# Edits to a helical minibinder against an Acidocella TtsA-like protein

The starting design was a 74-residue minibinder that laid two helices across a largely helical face of its target, the TtsA-like glycoside hydrolase family 108 domain-containing protein from Acidocella.

Target sequence: MENFARCFAFTLGAEGGYSDNAGDPGNWTGGAVGHGALKGTKFGVSASAYPMLDIANLTLQQAEDIYRRDYWATVHGDELPLPIVIVAFDAAVNAGPRRAIAWLQLAAGQSSDGVLGPATLAALNSSNALLLAREALVRRLEFSTQLSTWPSFGLGWSRRIIALAGALAA

Starting binder sequence: MDKKEYFERLEEYLDEFWDEVEKNKGNPEKQKKIFKLFVFFIEFFLEGVFDGKVTLDDFKKFFRDFMDIIEKLE

Binder helix 1 ran from target W150 to A169, with acidic residues meeting R159, while helix 2 stretched from target W150 past L141 to R134. All structures and binding outcomes here were computed, and none was tested experimentally. Each mutant was made from the current lead, initially the starting design, and compared with it.

## E43K

Binder E43, on helix 2, lay against target V138 near the like-charged E135. Lysine was predicted to strengthen binding, and the mutant became the current lead. K43 kept the V138 contact and formed a salt bridge with target E142, probably replacing repulsion with attraction.

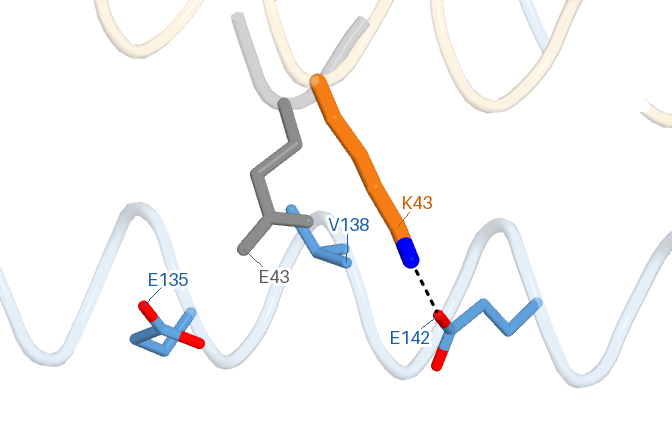
E43K, with the old side chain in gray, the new in orange, and target E135, V138 and E142 in blue. These views use one predicted model apiece and draw its polar contacts as dashes; the text counts only contacts that most of the models share.

## F7S/F38L/I42Q/L46W

Binder F7, on helix 1, covered target I162, A165, G166 and A169. On helix 2, F38 met target W150 and S158, I42 met L141, and L46 grazed R134, V138 and A165. This mutant was far less likely to bind, by the model. It could not be placed reliably, plausibly because so much hydrophobic packing was removed, though no single edit could be blamed.

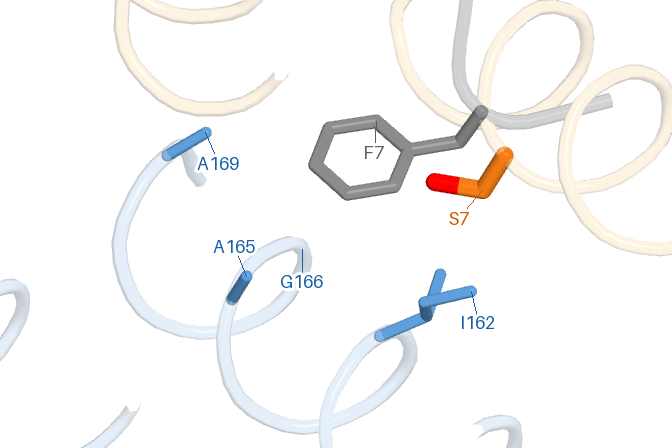
F7S beside target I162, A165, G166 and A169.

## W18F

Binder W18, on helix 1, rested against target W150, G154 and L155. With phenylalanine, the modelled interaction got weaker. The smaller ring touched the same residues, so the contacts did not explain the decline.

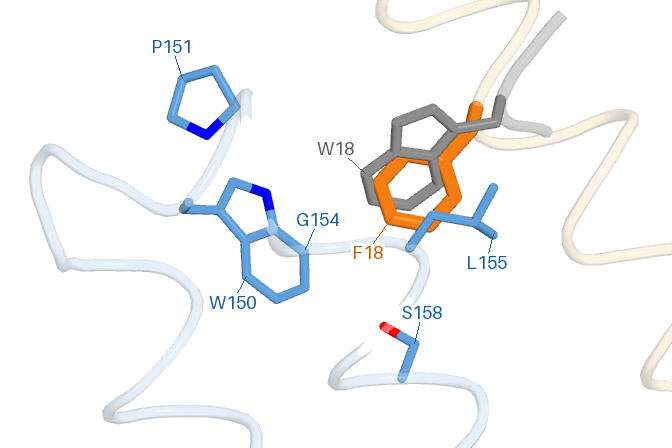
W18F with target W150, G154 and L155.

## L10W/F38I/I42L/F50I

Binder L10 touched target I162, F38 met W150 and S158, I42 met L141, and F50 sat among L130, R134, L168 and A169. The edits were predicted to diminish binding sharply. The binder shifted: W10 and L42 both touched target I162, but I38 had no lasting partner, I50 only brushed R134 and L168, and F7 lost A169. Removing two aromatic rings may have loosened helix 2.

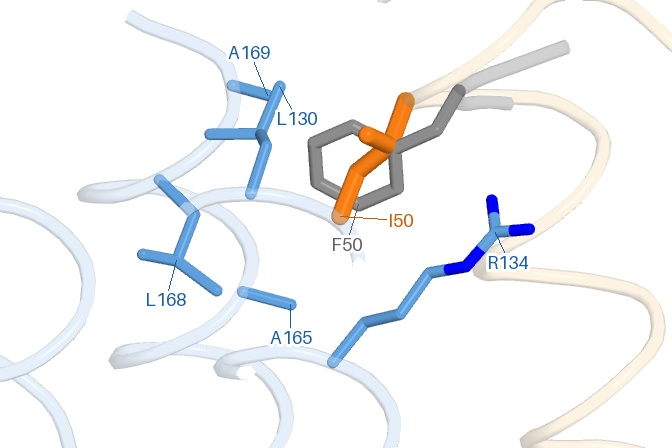
F50I among target L130, R134, L168 and A169.

## V39F/E47R

On binder helix 2, V39 contacted target L141 and T145, while E47 skimmed R134. The mutant was expected to be a weaker binder. Yet F39 added target E142, R47 paired with E135 and touched V138, and binder L46 reached L137. These extra contacts left the result unexplained.

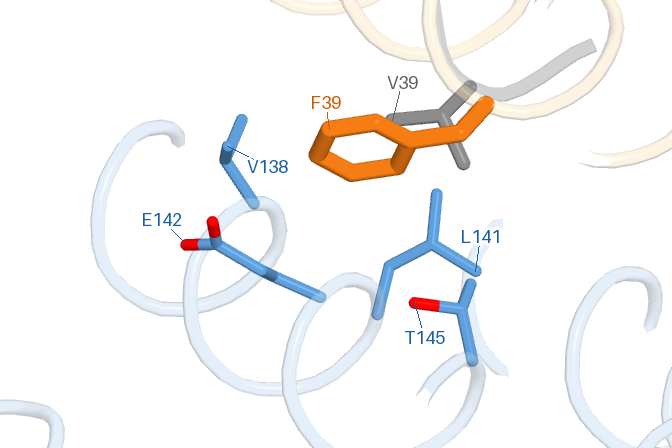
V39F near target L141, E142 and T145.

## F7M

The binder's F7 ring spanned target I162, A165, G166 and A169. Methionine was predicted to weaken binding greatly. M7 retained only I162, and binder F50 lost target L168. A flexible chain probably covered the flat alanine and glycine surface less well than a ring.

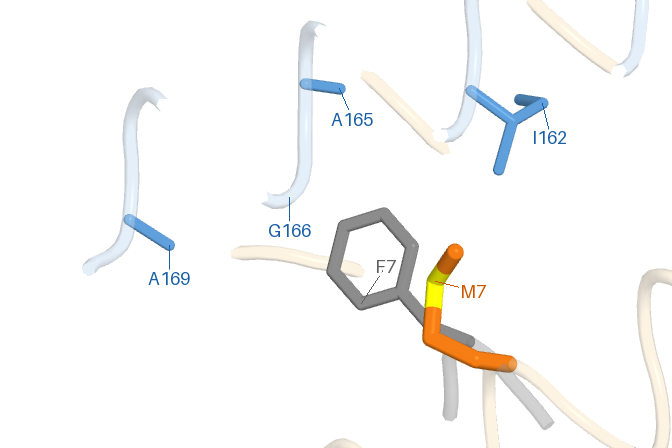
F7M against target I162, A165, G166 and A169.

## D15E/E22S/G26L/F35Y

Binder D15, on helix 1, formed a salt bridge with target R159, and F35, on helix 2, touched W150 and P151. Binder E22 and the loop residue G26 had no regular target partner. Together the edits were predicted to boost binding, and all four entered the current lead. E15 kept the bridge, Y35 met target T145 and W150, and S22 and L26 stayed off the interface. The longer acid or the T145 contact may have helped, but neither was tested alone.

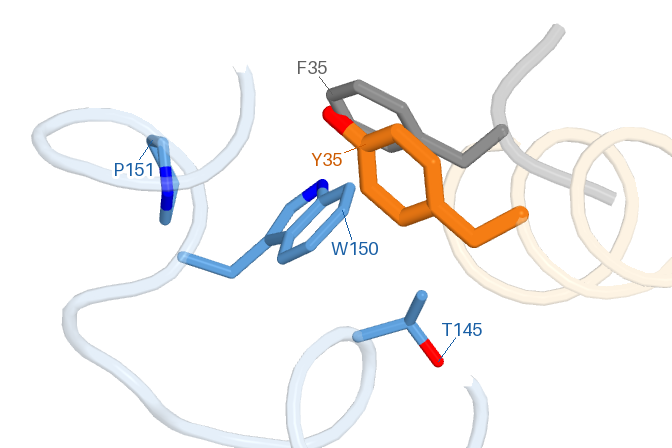
F35Y with target T145, W150 and P151.

## F7A

Binder F7 still lay over target I162, A165, G166 and A169. The alanine mutant was expected to be a much weaker binder. No dependable bound arrangement emerged, suggesting that a methyl group could not replace the ring as an anchor.

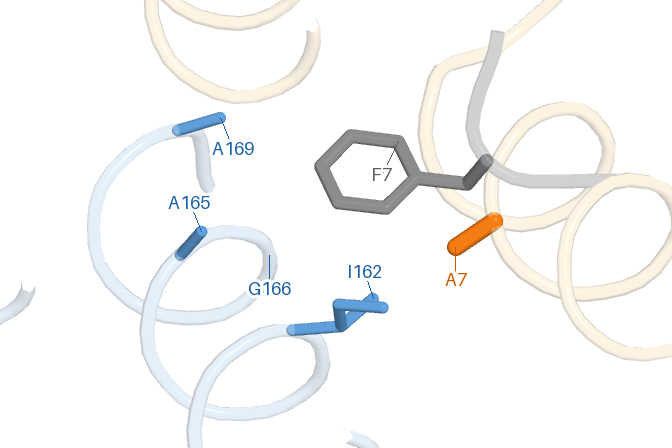
F7A beside target I162, A165, G166 and A169.

## I42R

Binder I42, midway along helix 2, leaned on target L141. By the model, arginine made the design far less likely to bind. Its placement became uncertain, probably because a long, charged side chain suited the hydrophobic centre of the interface poorly.

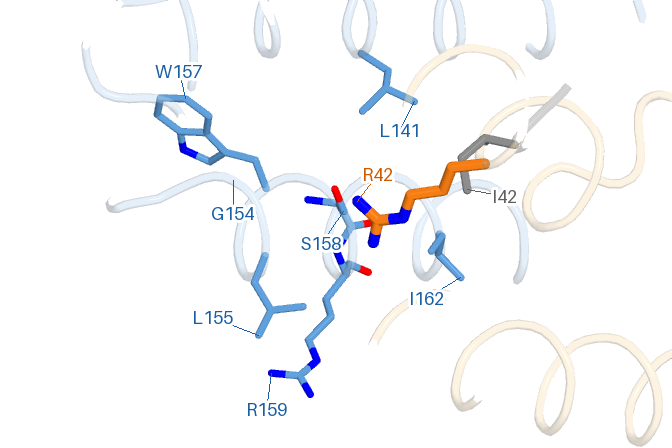
I42R laid onto the earlier design's pose, with target L141, W157, S158 and I162.

## F7Y/F38I

Binder F7 occupied the patch around target G166, and F38 contacted L141, W150 and S158. The modelled interaction got much weaker. Y7 hydrogen-bonded to the backbone of target A165 and G166 but lost A169, while I38 again lacked a stable contact. Binder Y35 also lost target T145, and F50 lost L130. The hydrogen bonds apparently did not repay the lost packing, though either edit could have been responsible.

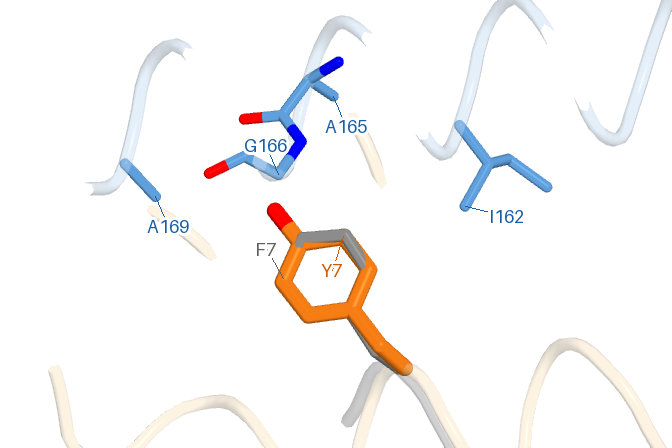
F7Y with target I162, A165, G166 and A169.

## E15K/Y35H

Binder E15 paired with target R159, and Y35 lay against T145 and W150. These edits were predicted to diminish binding substantially. K15 only grazed R159 and H35 kept just W150, although binder L14 gained contact with R159. Replacing a salt bridge with like charges was a likely cost, perhaps compounded by the smaller ring.

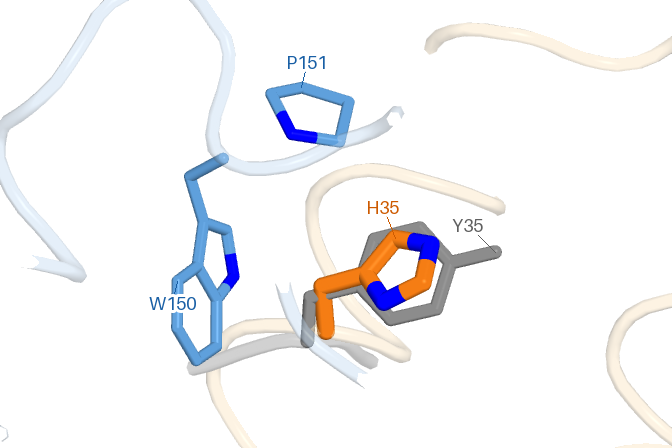
Y35H with target W150 and P151, the old binder laid onto the new pose.

## W18F/F59L

Binder W18 touched target W150, G154 and L155, whereas F59, on helix 3, made no consistent target contact. The pair was predicted to strengthen binding and joined the current lead. F18 added target S158, and binder I42 and F45 reached I162 as L14 lost it. L59 remained off the interface. Because W18F alone had been unfavorable in an earlier lead, the gain probably depended on F59L, perhaps through internal repacking, or on the edits adopted in between.

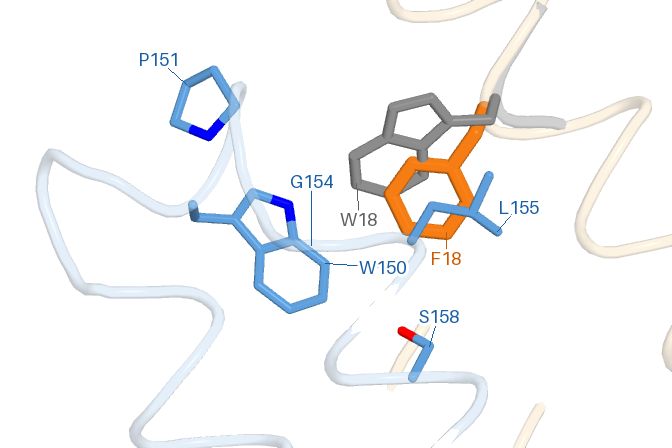
W18F among target W150, G154, L155 and S158.

## E11H/F50V

Binder E11, on helix 1, bridged to target R159, and F50 nestled among L130, R134, L168 and A169. A far weaker binder was expected from this combination. H11 touched R159 and I162 without a salt bridge, V50 reached only L131 and R134, and binder D51 lost its bridge to R134. New packing of binder L14 and E15 against R159 apparently could not offset these losses.

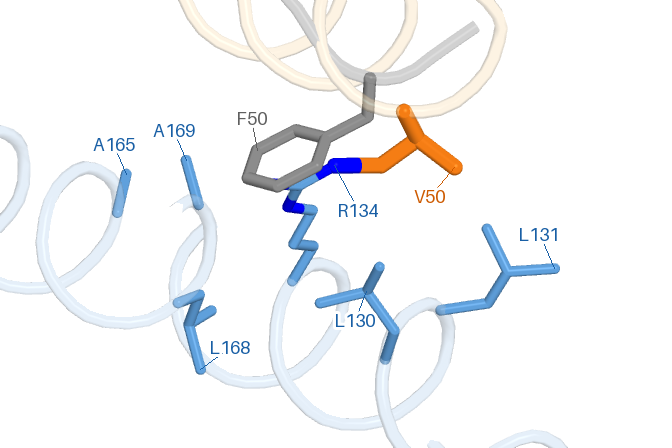
F50V near target L130, L131, R134, L168 and A169.

## E11V/F40Q

Binder E11 paired with target R159, while F40, on helix 2, had no persistent target partner. The modelled interaction got weaker. Neither new residue engaged the target, making the lost salt bridge a likely cause, although Q40 might also have disturbed the binder's fold.

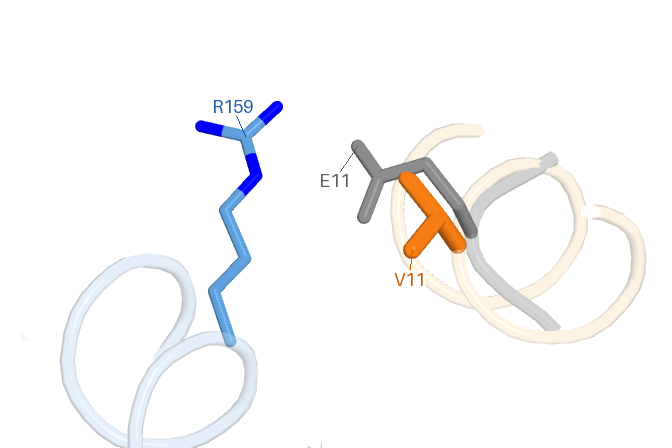
E11V beside target R159.

## E15D/F18Y/L46K/E47D

Binder E15 bridged to target R159, and F18 contacted W150, G154, L155 and S158. Binder L46 and E47 brushed target R134, with L46 also skimming V138 and A165. The edits were predicted to weaken binding severely. No reliable placement was found, leaving the cause open. Aspartate at position 15 had bridged to R159 before, so the hydroxyl of Y18 or the charge of K46 near R134 seemed likelier causes.

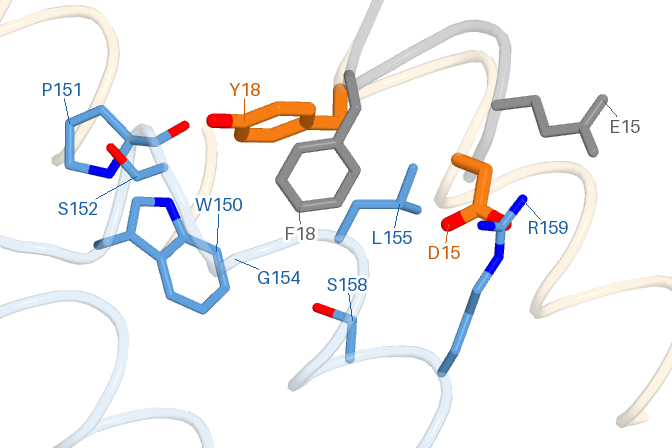
F18Y and E15D laid onto the earlier design's pose, with target W150, G154, L155, S158 and R159.

## D15E/W18F/E22S/G26L/F35Y/E43K/F59L

The best design overall was the W18F/F59L mutant, which carried these seven accumulated edits. Its interface was modelled with confidence, and it was expected to be a much stronger binder than the starting design.

Final binder sequence: MDKKEYFERLEEYLEEFFDEVSKNKLNPEKQKKIYKLFVFFIKFFLEGVFDGKVTLDDLKKFFRDFMDIIEKLE

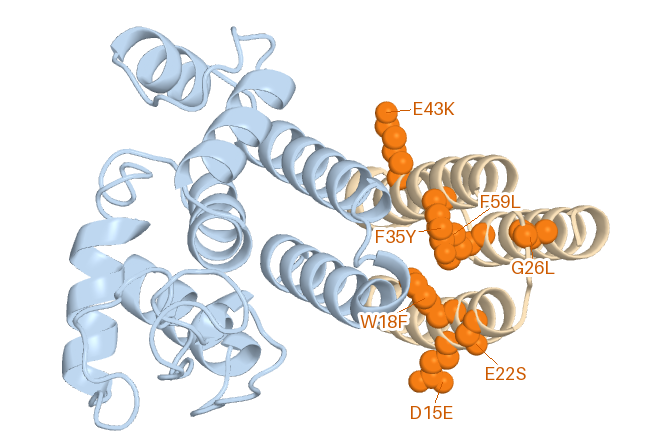
The final complex, with the target in pale blue, the binder in pale orange and side chains that differ from the start as orange spheres.

Against this target, the predictions favored a hydrophobic, largely aromatic binder face: F7 over the flat patch around target G166, F50 between L130 and L168, and F18, Y35 and F38 around W150. F18 was preferred to tryptophan only in the later lead, alongside L59. Nonpolar binder L10, V39, I42 and F45 covered target L141 and I162.

The predictions also favored acids at binder positions 11 and 15, facing target R159, and retained D51 opposite R134. Lysine was preferred to glutamate at binder position 43, possibly by relieving repulsion, since its salt bridge was not among the final contacts. The changes to avoid, by the model, were replacing F7 or putting arginine at position 42 and, judging from combined edits, trading F38 or F50 for smaller aliphatic residues or removing the acids that met target R159.